Engineer: A proline on a strand, flanked by a tyrosine and lying near a helix, marks this site on riboflavin kinase from the Microgenomates group. The binder is a nanobody.

The target sequence, possibly one domain of the protein: MINRWFREKVVKGDGSGKKIGFPTLNLDKQKLEGKIKEGIYACLVRYKKKVYPGVLFYGPRLVKRESHNVLEIYVIDFDKNIYGRKIEYKVKNFIRKVKNFKGTKELREEIAKDVAKTLKLLTNTKV

The starting binder: DVQLVESGGGLVQPGGSLRLSCAASESLLSLGPMAWYRQGPGEQRELVAVITKKGLPVYADSVKGRFTISRDNAKNMVYLLMSNLRPEDTAVYYCNRYLQGPWGQGTQVTVSS

Co-folded model of the target and the binder:
């Protein structure tokens, strides 16, 4: 478990998360690469001194048939467009392995479960 | 800065119920997930429950099945319905944004016969 804040600039993704109700921040993976295994993680996100719970995806986008790892974070209840701005994030609990899904309904349902698990895992986190 | 005002605390017998209210000075939709915290005598403040803008509630294990968090985005109110109260639920209860300070005065809940 890495216990530090990483600072990264938010770059544009393809918007696919937004279409299913879970818009993500796309981030450079280099500082994190080799330090955690692929998977879905609970995380904390800090922006302008405010802290938010987040669901972090590190791995290949199997639904898009991509083989290289990407780093994305769904920041829970965060709907601001901050492309080009910097955020900080801290990796917390591992939730699950990366999965492939048959359709958008199954993907949406699994991400909703990830959100609930994230909030429960972070409920006892001190700020 | 947003102002969050807690109310509804009091003295209640074990097994009793209380409903806490939290009034926000700005739209709850702009504040993100909302939470109730509590701090007992000599204890650290702990998260009790959180609710997302879409209404997904999550609870600490110590209160699951007994407490219900809800939010009314139209009225800018967050609620905590506490049932089957126990002496260990005695604390000052605070409403705030999830994982965020600063803290107000809170509302005292005392569970005693």
């Amino acid at each position: 478990m890495i216990n530090r804040w990483f600072r990264e600039k938010v770059v544009k993704g393809d918007g696919s998360g937004k279409k299913i109700g879970f818009p993500t921040l796309n981030l450079d993976k280099q500082k994190l690469e080799g330090k955690i295994k692929e998977g879905i993680y609970a995380c904390l996100v800090r922006y302008k001194k405010k802290v938010y719970p987040g669901v972090l995806f590190y791995g290949p986008r199997l639904v898009k048939r991509e083989s290289h790892n990407v780093l994305e974070i769904y920041v829970i209840d965060f709907d601001k467009n901050i492309y080009g701005r910097k955020i900080e994030y801290k990796v917390k609990n591992f939730i699950r392995k990366v999965k492939n899904f048959k359709g958008t309904k199954e993907l949406r349902e699994e991400i909703a479960k990830d959100v609930a698990k994230t909030l429960k895992l972070l409920t006892n986190t001190k700020v | 800065d947003v102002q969050l005002v807690e109310s509804g605390g009091g003295l209640v017998q074990p097994g009793g119920s209380l409903r806490l209210s939290c009034a926000a000075s700005e739209s709850l939709l702009s504040l993100g997930p909302m939470a109730w915290y509590r701090q007992g005598p000599g204890e650290q403040r702990e998260l009790v429950a959180v609710i997302t803008k879409k209404g997904l509630p999550v609870y600490a294990d110590s209160v699951k099945g007994r407490f219900t968090i809800s939010r009314d985005n139209a009225k800018n109110m967050v609620y905590l319905l506490m049932s089957n109260l126990r002496p260990e639920d005695t604390a000052v209860y605070y409403c705030n944004r999830y994982l965020q300070g600063p803290w107000g005065q809170g509302t005292q809940v005392t569970v005693s016969s």

Analyst: Every structure and every effect on binding here is computed, not measured. Numbering is sequential along each chain, without an antibody scheme. At the start, binder Pro33 and Tyr98 both rest on that proline, target Pro53. CDR2 reaches target Asp77 and the helix bearing Leu119 and Lys120.

Engineer: Is T52N+L99W predicted to reduce binding to the target?

Analyst: Yes, predicted binding drops, so the starting design remains the current lead. In CDR2, Asn52 only grazes the target, as Thr52 does. In CDR3, Trp99 turns leucine's light touches into packing against target Leu44, Val51, Pro53 and Val127. Those added contacts don't explain the loss.

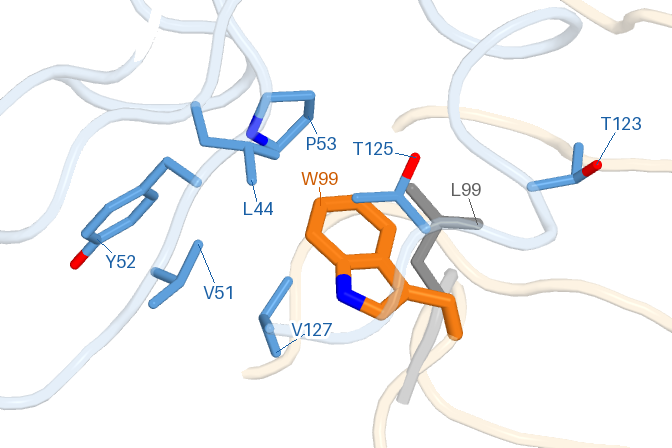
L99W near target Leu44, Val51, Pro53 and Val127, with the old binder laid onto the new pose, the old side chain gray, the new one orange and target residues blue. The close-ups each come from a single predicted structure, whose polar contacts are dashed; a bond that most other predictions lack is treated as absent in the text.

Engineer: Is Y98F+Q100D a predicted improvement on the current lead?

Analyst: Yes, an improvement, and both substitutions carry forward. In CDR3, Phe98 gives up tyrosine's hydrogen bond to the target's Leu122 backbone, but keeps packing against Pro53, Leu119 and Leu122 and adds Thr123. A plain ring may suit this largely nonpolar patch. Binder Asp100 loses glutamine's contacts, while Arg97 takes over the bond to the target's Val51 backbone and leaves the like-charged target Lys50. Neither substitution can be credited alone.

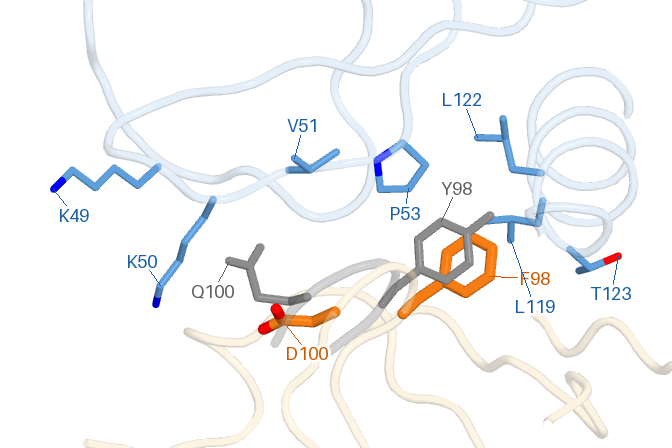
Y98F+Q100D with target Lys50, Val51, Pro53, Leu119, Leu122 and Thr123.

Engineer: After F98W+L99N, is the binder expected to attach better?

Analyst: No, it is expected to attach less well. The bulkier Trp98 reaches target Tyr52 but lets go of Leu119 and Thr123 on the helix. Polar Asn99 loses leucine's packing against target Pro53 and Leu122. Either change could loosen the nonpolar fit of CDR3.

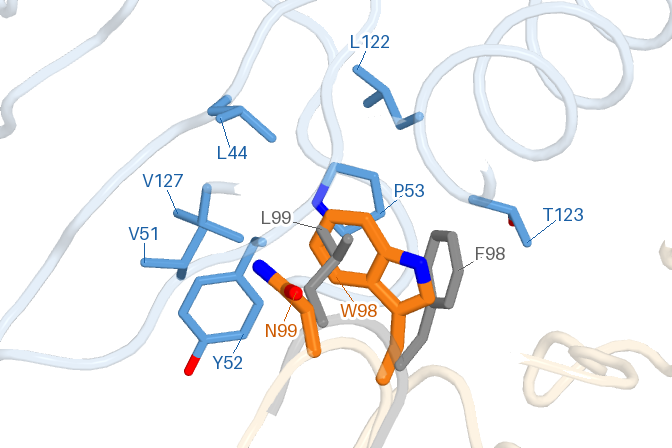
F98W+L99N with target Tyr52, Pro53, Leu122 and Thr123.

Engineer: Is the interaction likely to be reinforced by P33G?

Analyst: No, it is predicted to be undermined. In CDR1, Pro33 lies against target Pro53 and Asp77, whereas glycine offers only a backbone hydrogen bond to Asp77. Binder Arg97 also loses its bond to target Val51. Proline probably supplies both a snug surface and loop stiffness.

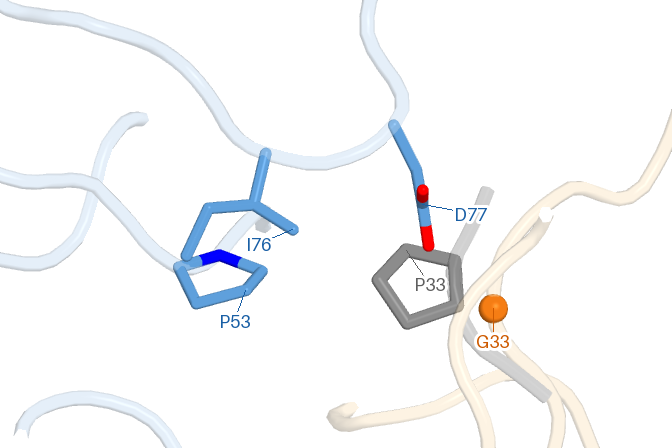
P33G with target Pro53, Ile76 and Asp77.

Engineer: Weaker or stronger: the binder with K53H+L56E?

Analyst: Stronger, as modelled, and this becomes the current lead. In CDR2, His53 keeps the packing and backbone hydrogen bond with target Asp77 but lacks lysine's salt bridge to Asp79. Glu56 abandons leucine's contact with target Val115 and Ala116. The gain may be indirect, since binder Leu99 now meets target Tyr52, and binder Asp100 meets target Val51 and Val127.

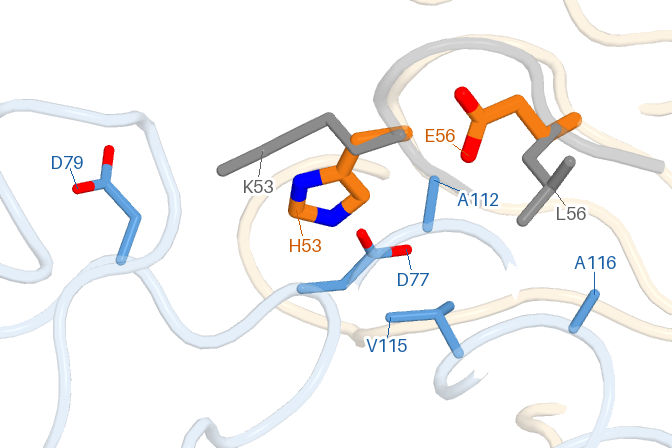
K53H+L56E with target Asp77, Asp79, Val115 and Ala116.

Engineer: Does L31F+K54N reduce binding?

Analyst: Yes, computed binding falls. Leu31 in CDR1 only brushes target Lys50, and Lys54 in CDR2 only brushes target Gly21. Neither replacement holds a contact. The cost may lie in CDR3, where Leu99 slips off target Leu44 and Tyr52, and Asp100 stops packing against target Val51.

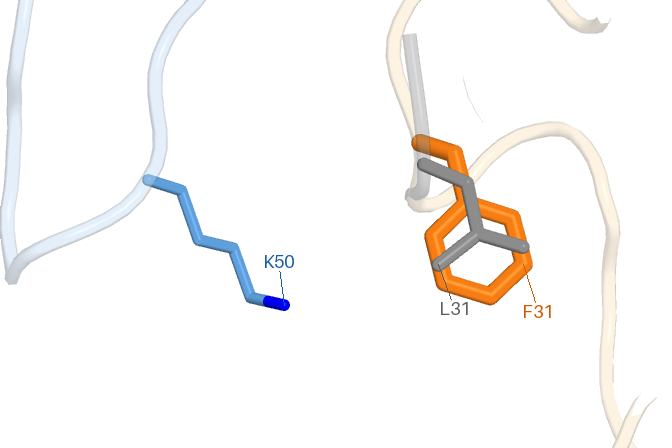
L31F with target Lys50.

Engineer: Does P33H+F98Y improve on the current lead?

Analyst: No, it is a large predicted step backward. Binder His33 trades proline's contacts for a hydrogen bond to target Tyr74 and packing against Ile76 and Val115. Binder Tyr98 keeps target Pro53 but leaves the helix for Asp77. The whole pose shifts, and CDR2 loses its bond to target Asp77 and its packing against Leu119 and Lys120. The new contacts apparently cannot replace the old.

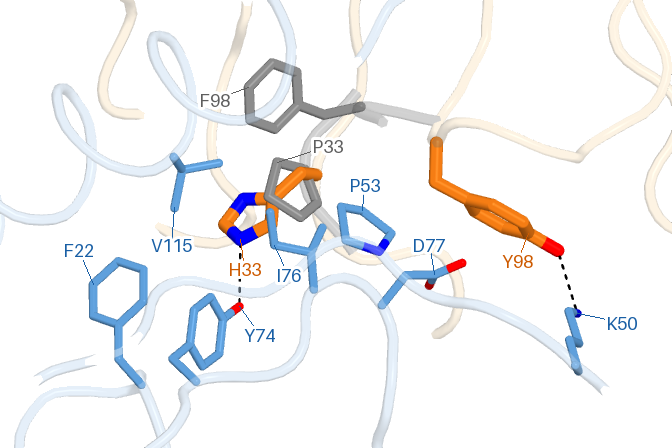
P33H+F98Y with target Pro53, Tyr74, Ile76, Asp77 and Val115, the old binder laid onto the new pose.

Engineer: After D100N, does the binder attach better than before?

Analyst: Yes, it is predicted to attach better, and Asn100 joins the current lead. Like aspartate, it rests on target Val51 and bonds to its backbone. Binder Trp103 takes over the contact with target Val127, and binder Leu99 gains target Leu122. A neutral amide may let the loop settle more closely. Binder Arg97 loses its Val51 bond and nears target Lys50 again, so that like-charge pairing seems tolerable.

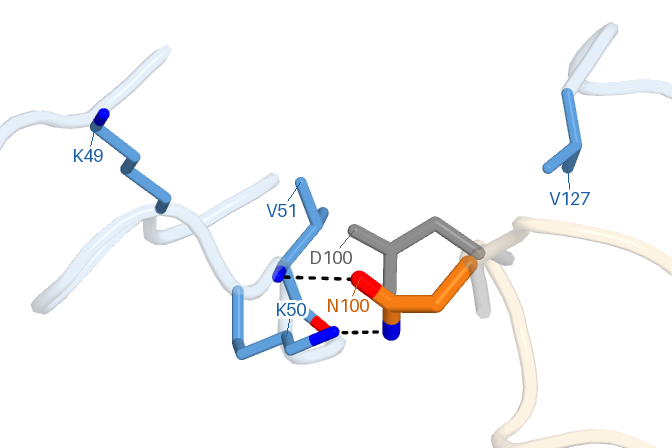
D100N with target Lys49, Lys50, Val51 and Val127.

Engineer: Is P33N+V58F likely to reinforce the interaction?

Analyst: No, the modelled interaction is badly undermined. Binder Asn33 hydrogen-bonds to target Asp77 but loses proline's packing. In CDR2, Phe58 covers more helix than valine, adding target Ala116 and Thr123. Meanwhile binder His53 loses its bond to target Asp77, and CDR3 loses some helix contact. Removing proline could explain the drop, though this trial cannot clear Phe58.

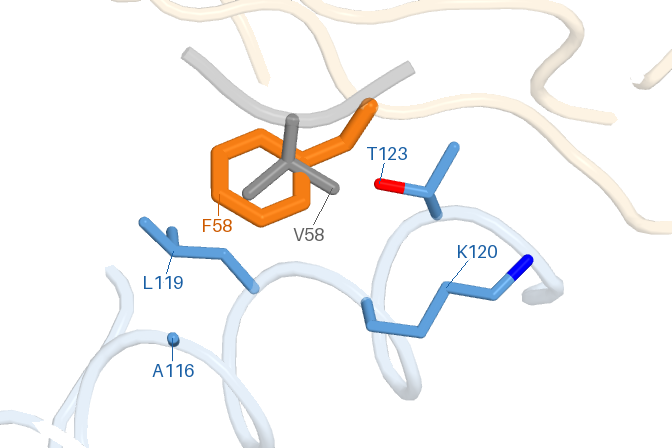
V58F with target Ala116, Leu119, Lys120 and Thr123.

Engineer: Weaker or stronger with H53Y+L99M?

Analyst: Much weaker, by prediction. Binder Tyr53 keeps histidine's contacts with target Asp77. Met99 retains target Leu44 and Thr125 and adds Val127, but loses leucine's hold on Val51, Tyr52, Pro53 and Leu122. A branched side chain may fill that pocket better, although the paired change leaves this uncertain.

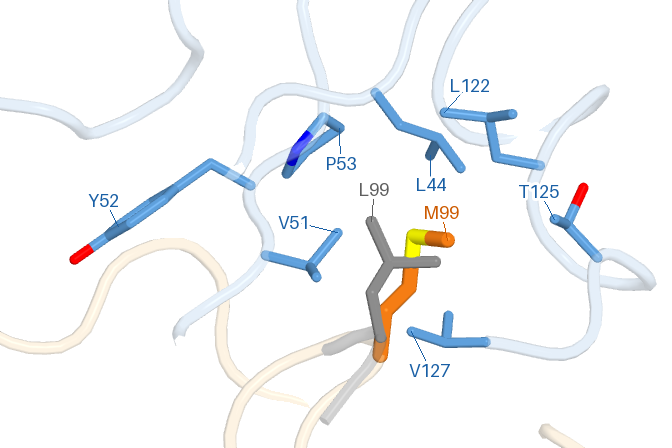
L99M with target Leu44, Val51, Tyr52, Pro53, Leu122, Thr125 and Val127.

Engineer: Does N100Q+G101E reduce binding to the target?

Analyst: Yes, it reduces predicted binding. In CDR3, Gln100 preserves asparagine's contacts with target Val51, while Glu101 finds no stable partner where glycine skims target Lys50 and Val127. Binder Leu99 loses target Leu44, Tyr52 and Thr125, which may outweigh the contacts gained in CDR2.

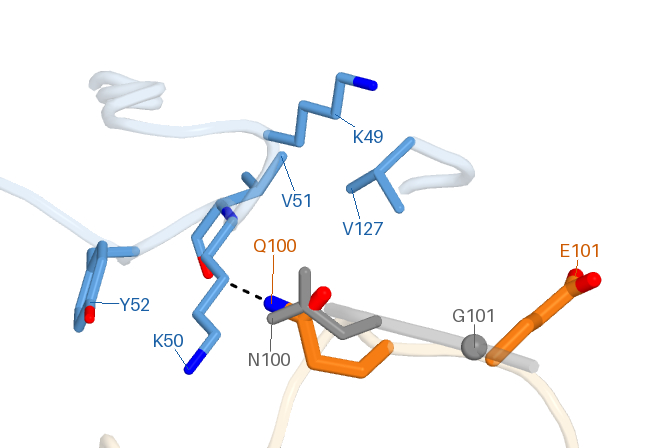
N100Q+G101E with target Lys50, Val51, Tyr52 and Val127.

Engineer: Is G101V alone predicted to be an improvement?

Analyst: No, a step backward. Binder Val101 hardly reaches target Val127, and framework Trp103 loses its packing there. Glycine's small size or backbone freedom may help this end of CDR3 sit properly, which would also fit the glutamate trial.

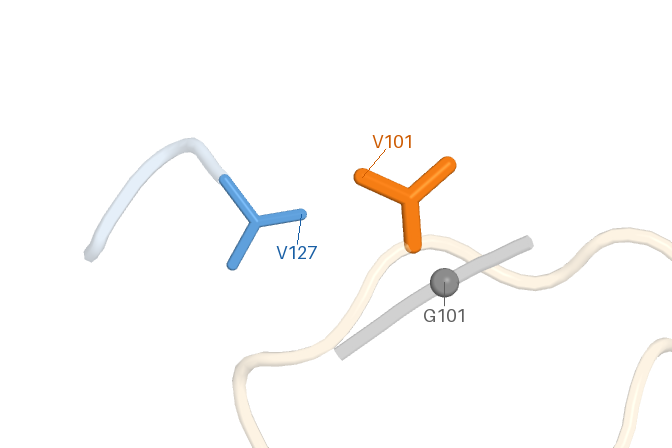
G101V with target Val127.

Engineer: Does the binder attach better after S30Q?

Analyst: No, it is expected to attach about as before, so Ser30 stays. Serine and glutamine at this CDR1 position both just skim target Lys80, suggesting a place on the rim of the interface.

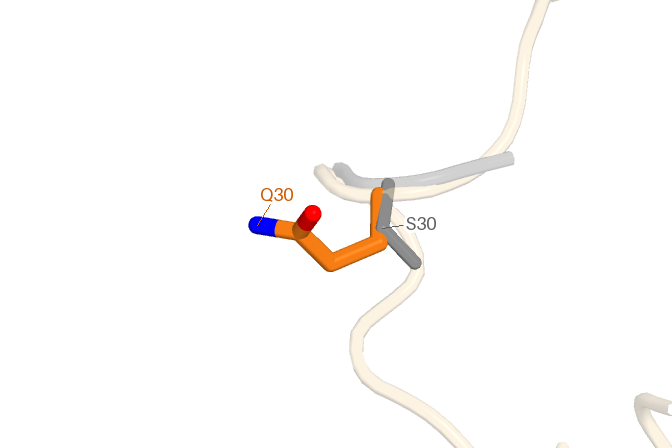
S30Q, with no target residue near enough to be drawn.

Engineer: Is the interaction likely to be reinforced by G32D+R97Y?

Analyst: No, it is predicted to be greatly undermined. Where glycine makes only slight contact, Asp32 in CDR1 forms a salt bridge with target Lys50 and a hydrogen bond to Tyr52. Tyr97 in CDR3 still rests on target Lys50, without arginine's like charge or its bond to Tyr52. However, binder Phe98 loses target Leu119 and Thr123. Better charge pairing seems unable to pay for disturbed packing.

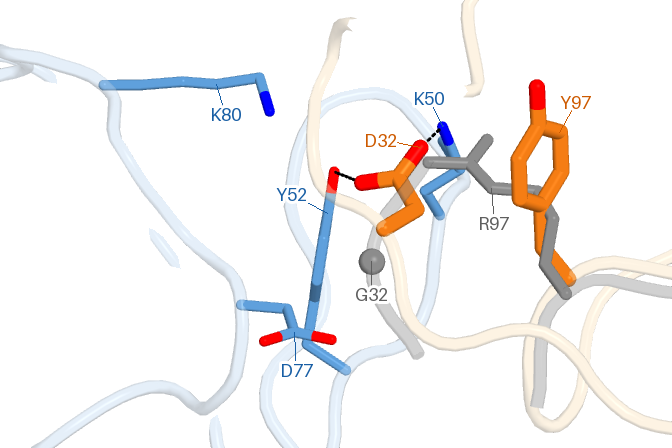
G32D+R97Y with target Lys50, Tyr52, Asp77 and Lys80.

Engineer: Weaker or stronger: L99W by itself?

Analyst: Much weaker, as computed. Binder Trp99 keeps target Leu44, Val51 and Thr125 but loses Tyr52, Pro53 and Leu122. Its neighbour Phe98 comes off target Leu119 and Thr123, and binder Trp103 comes off target Val127. Tryptophan is probably too bulky here, which may also account for the first trial.

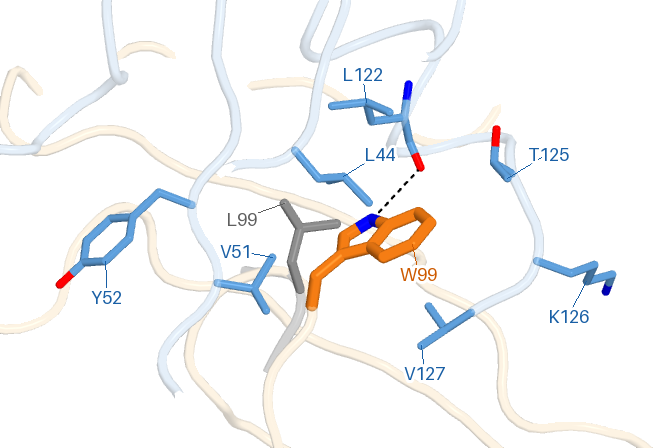
L99W with target Leu44, Val51, Tyr52, Leu122 and Thr125.

Engineer: Does Y59F reduce binding?

Analyst: No, predicted binding holds, and the current lead keeps Tyr59. This CDR2 residue bonds to target Lys120 through its own backbone, as phenylalanine also does, so the hydroxyl appears dispensable.

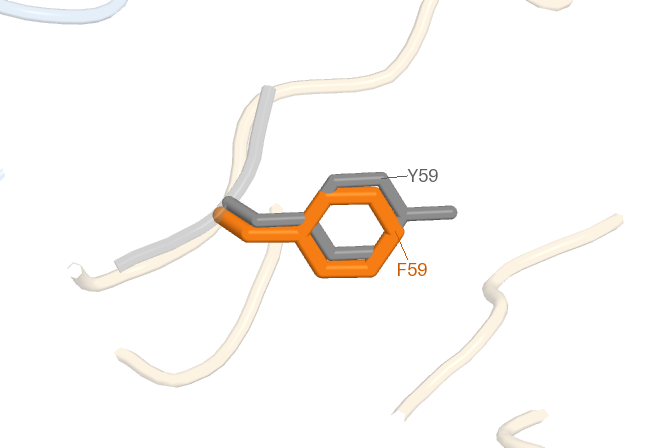
Y59F, with no target residue near enough to be drawn.

Engineer: Which design is best overall?

Analyst: The one carrying K53H+L56E+Y98F+Q100N relative to the start. It is predicted to bind far better, and its interface is modelled with confidence.

Its sequence: DVQLVESGGGLVQPGGSLRLSCAASESLLSLGPMAWYRQGPGEQRELVAVITHKGEPVYADSVKGRFTISRDNAKNMVYLLMSNLRPEDTAVYYCNRFLNGPWGQGTQVTVSS

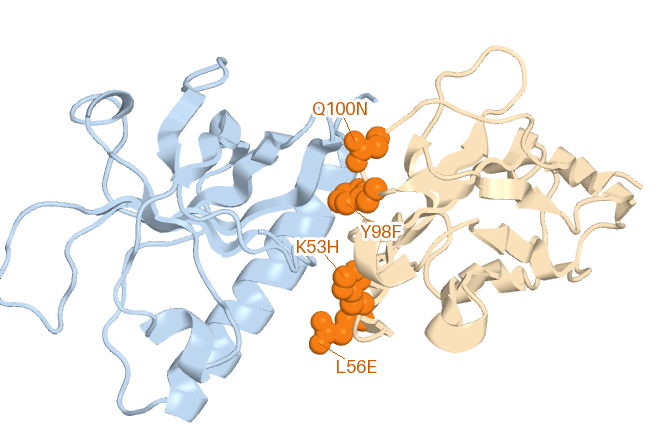
The whole final complex, with the target pale blue, the binder pale orange and the side chains that differ from the start as orange spheres.

Engineer: What does this target want from a binder?

Analyst: The predictions favor a closely fitted nonpolar core around target Pro53. That means proline at binder position 33, phenylalanine at 98 reaching across to the helix, and leucine at 99 lying among target Leu44, Val51, Tyr52 and Leu122. Beside these, they favor neutral Asn100 bonding to the target's Val51 backbone, followed by glycine at 101.

Around that core, the binder's His53 backbone bonds to target Asp77. Binder Val58, Tyr59 and Asp61 meet target Lys120 through packing, a backbone bond and a salt bridge, respectively. Binder positions 30 and 59 tolerate the side chains tried.

The predictions disfavor glycine at binder position 33, tryptophan at 99 and valine at 101. Paired trials also cast doubt on other replacements at those positions and on larger rings at 98. Above all, they argue against adding bulk or polar contacts at the expense of the packing made by binder Pro33, Phe98 and Leu99.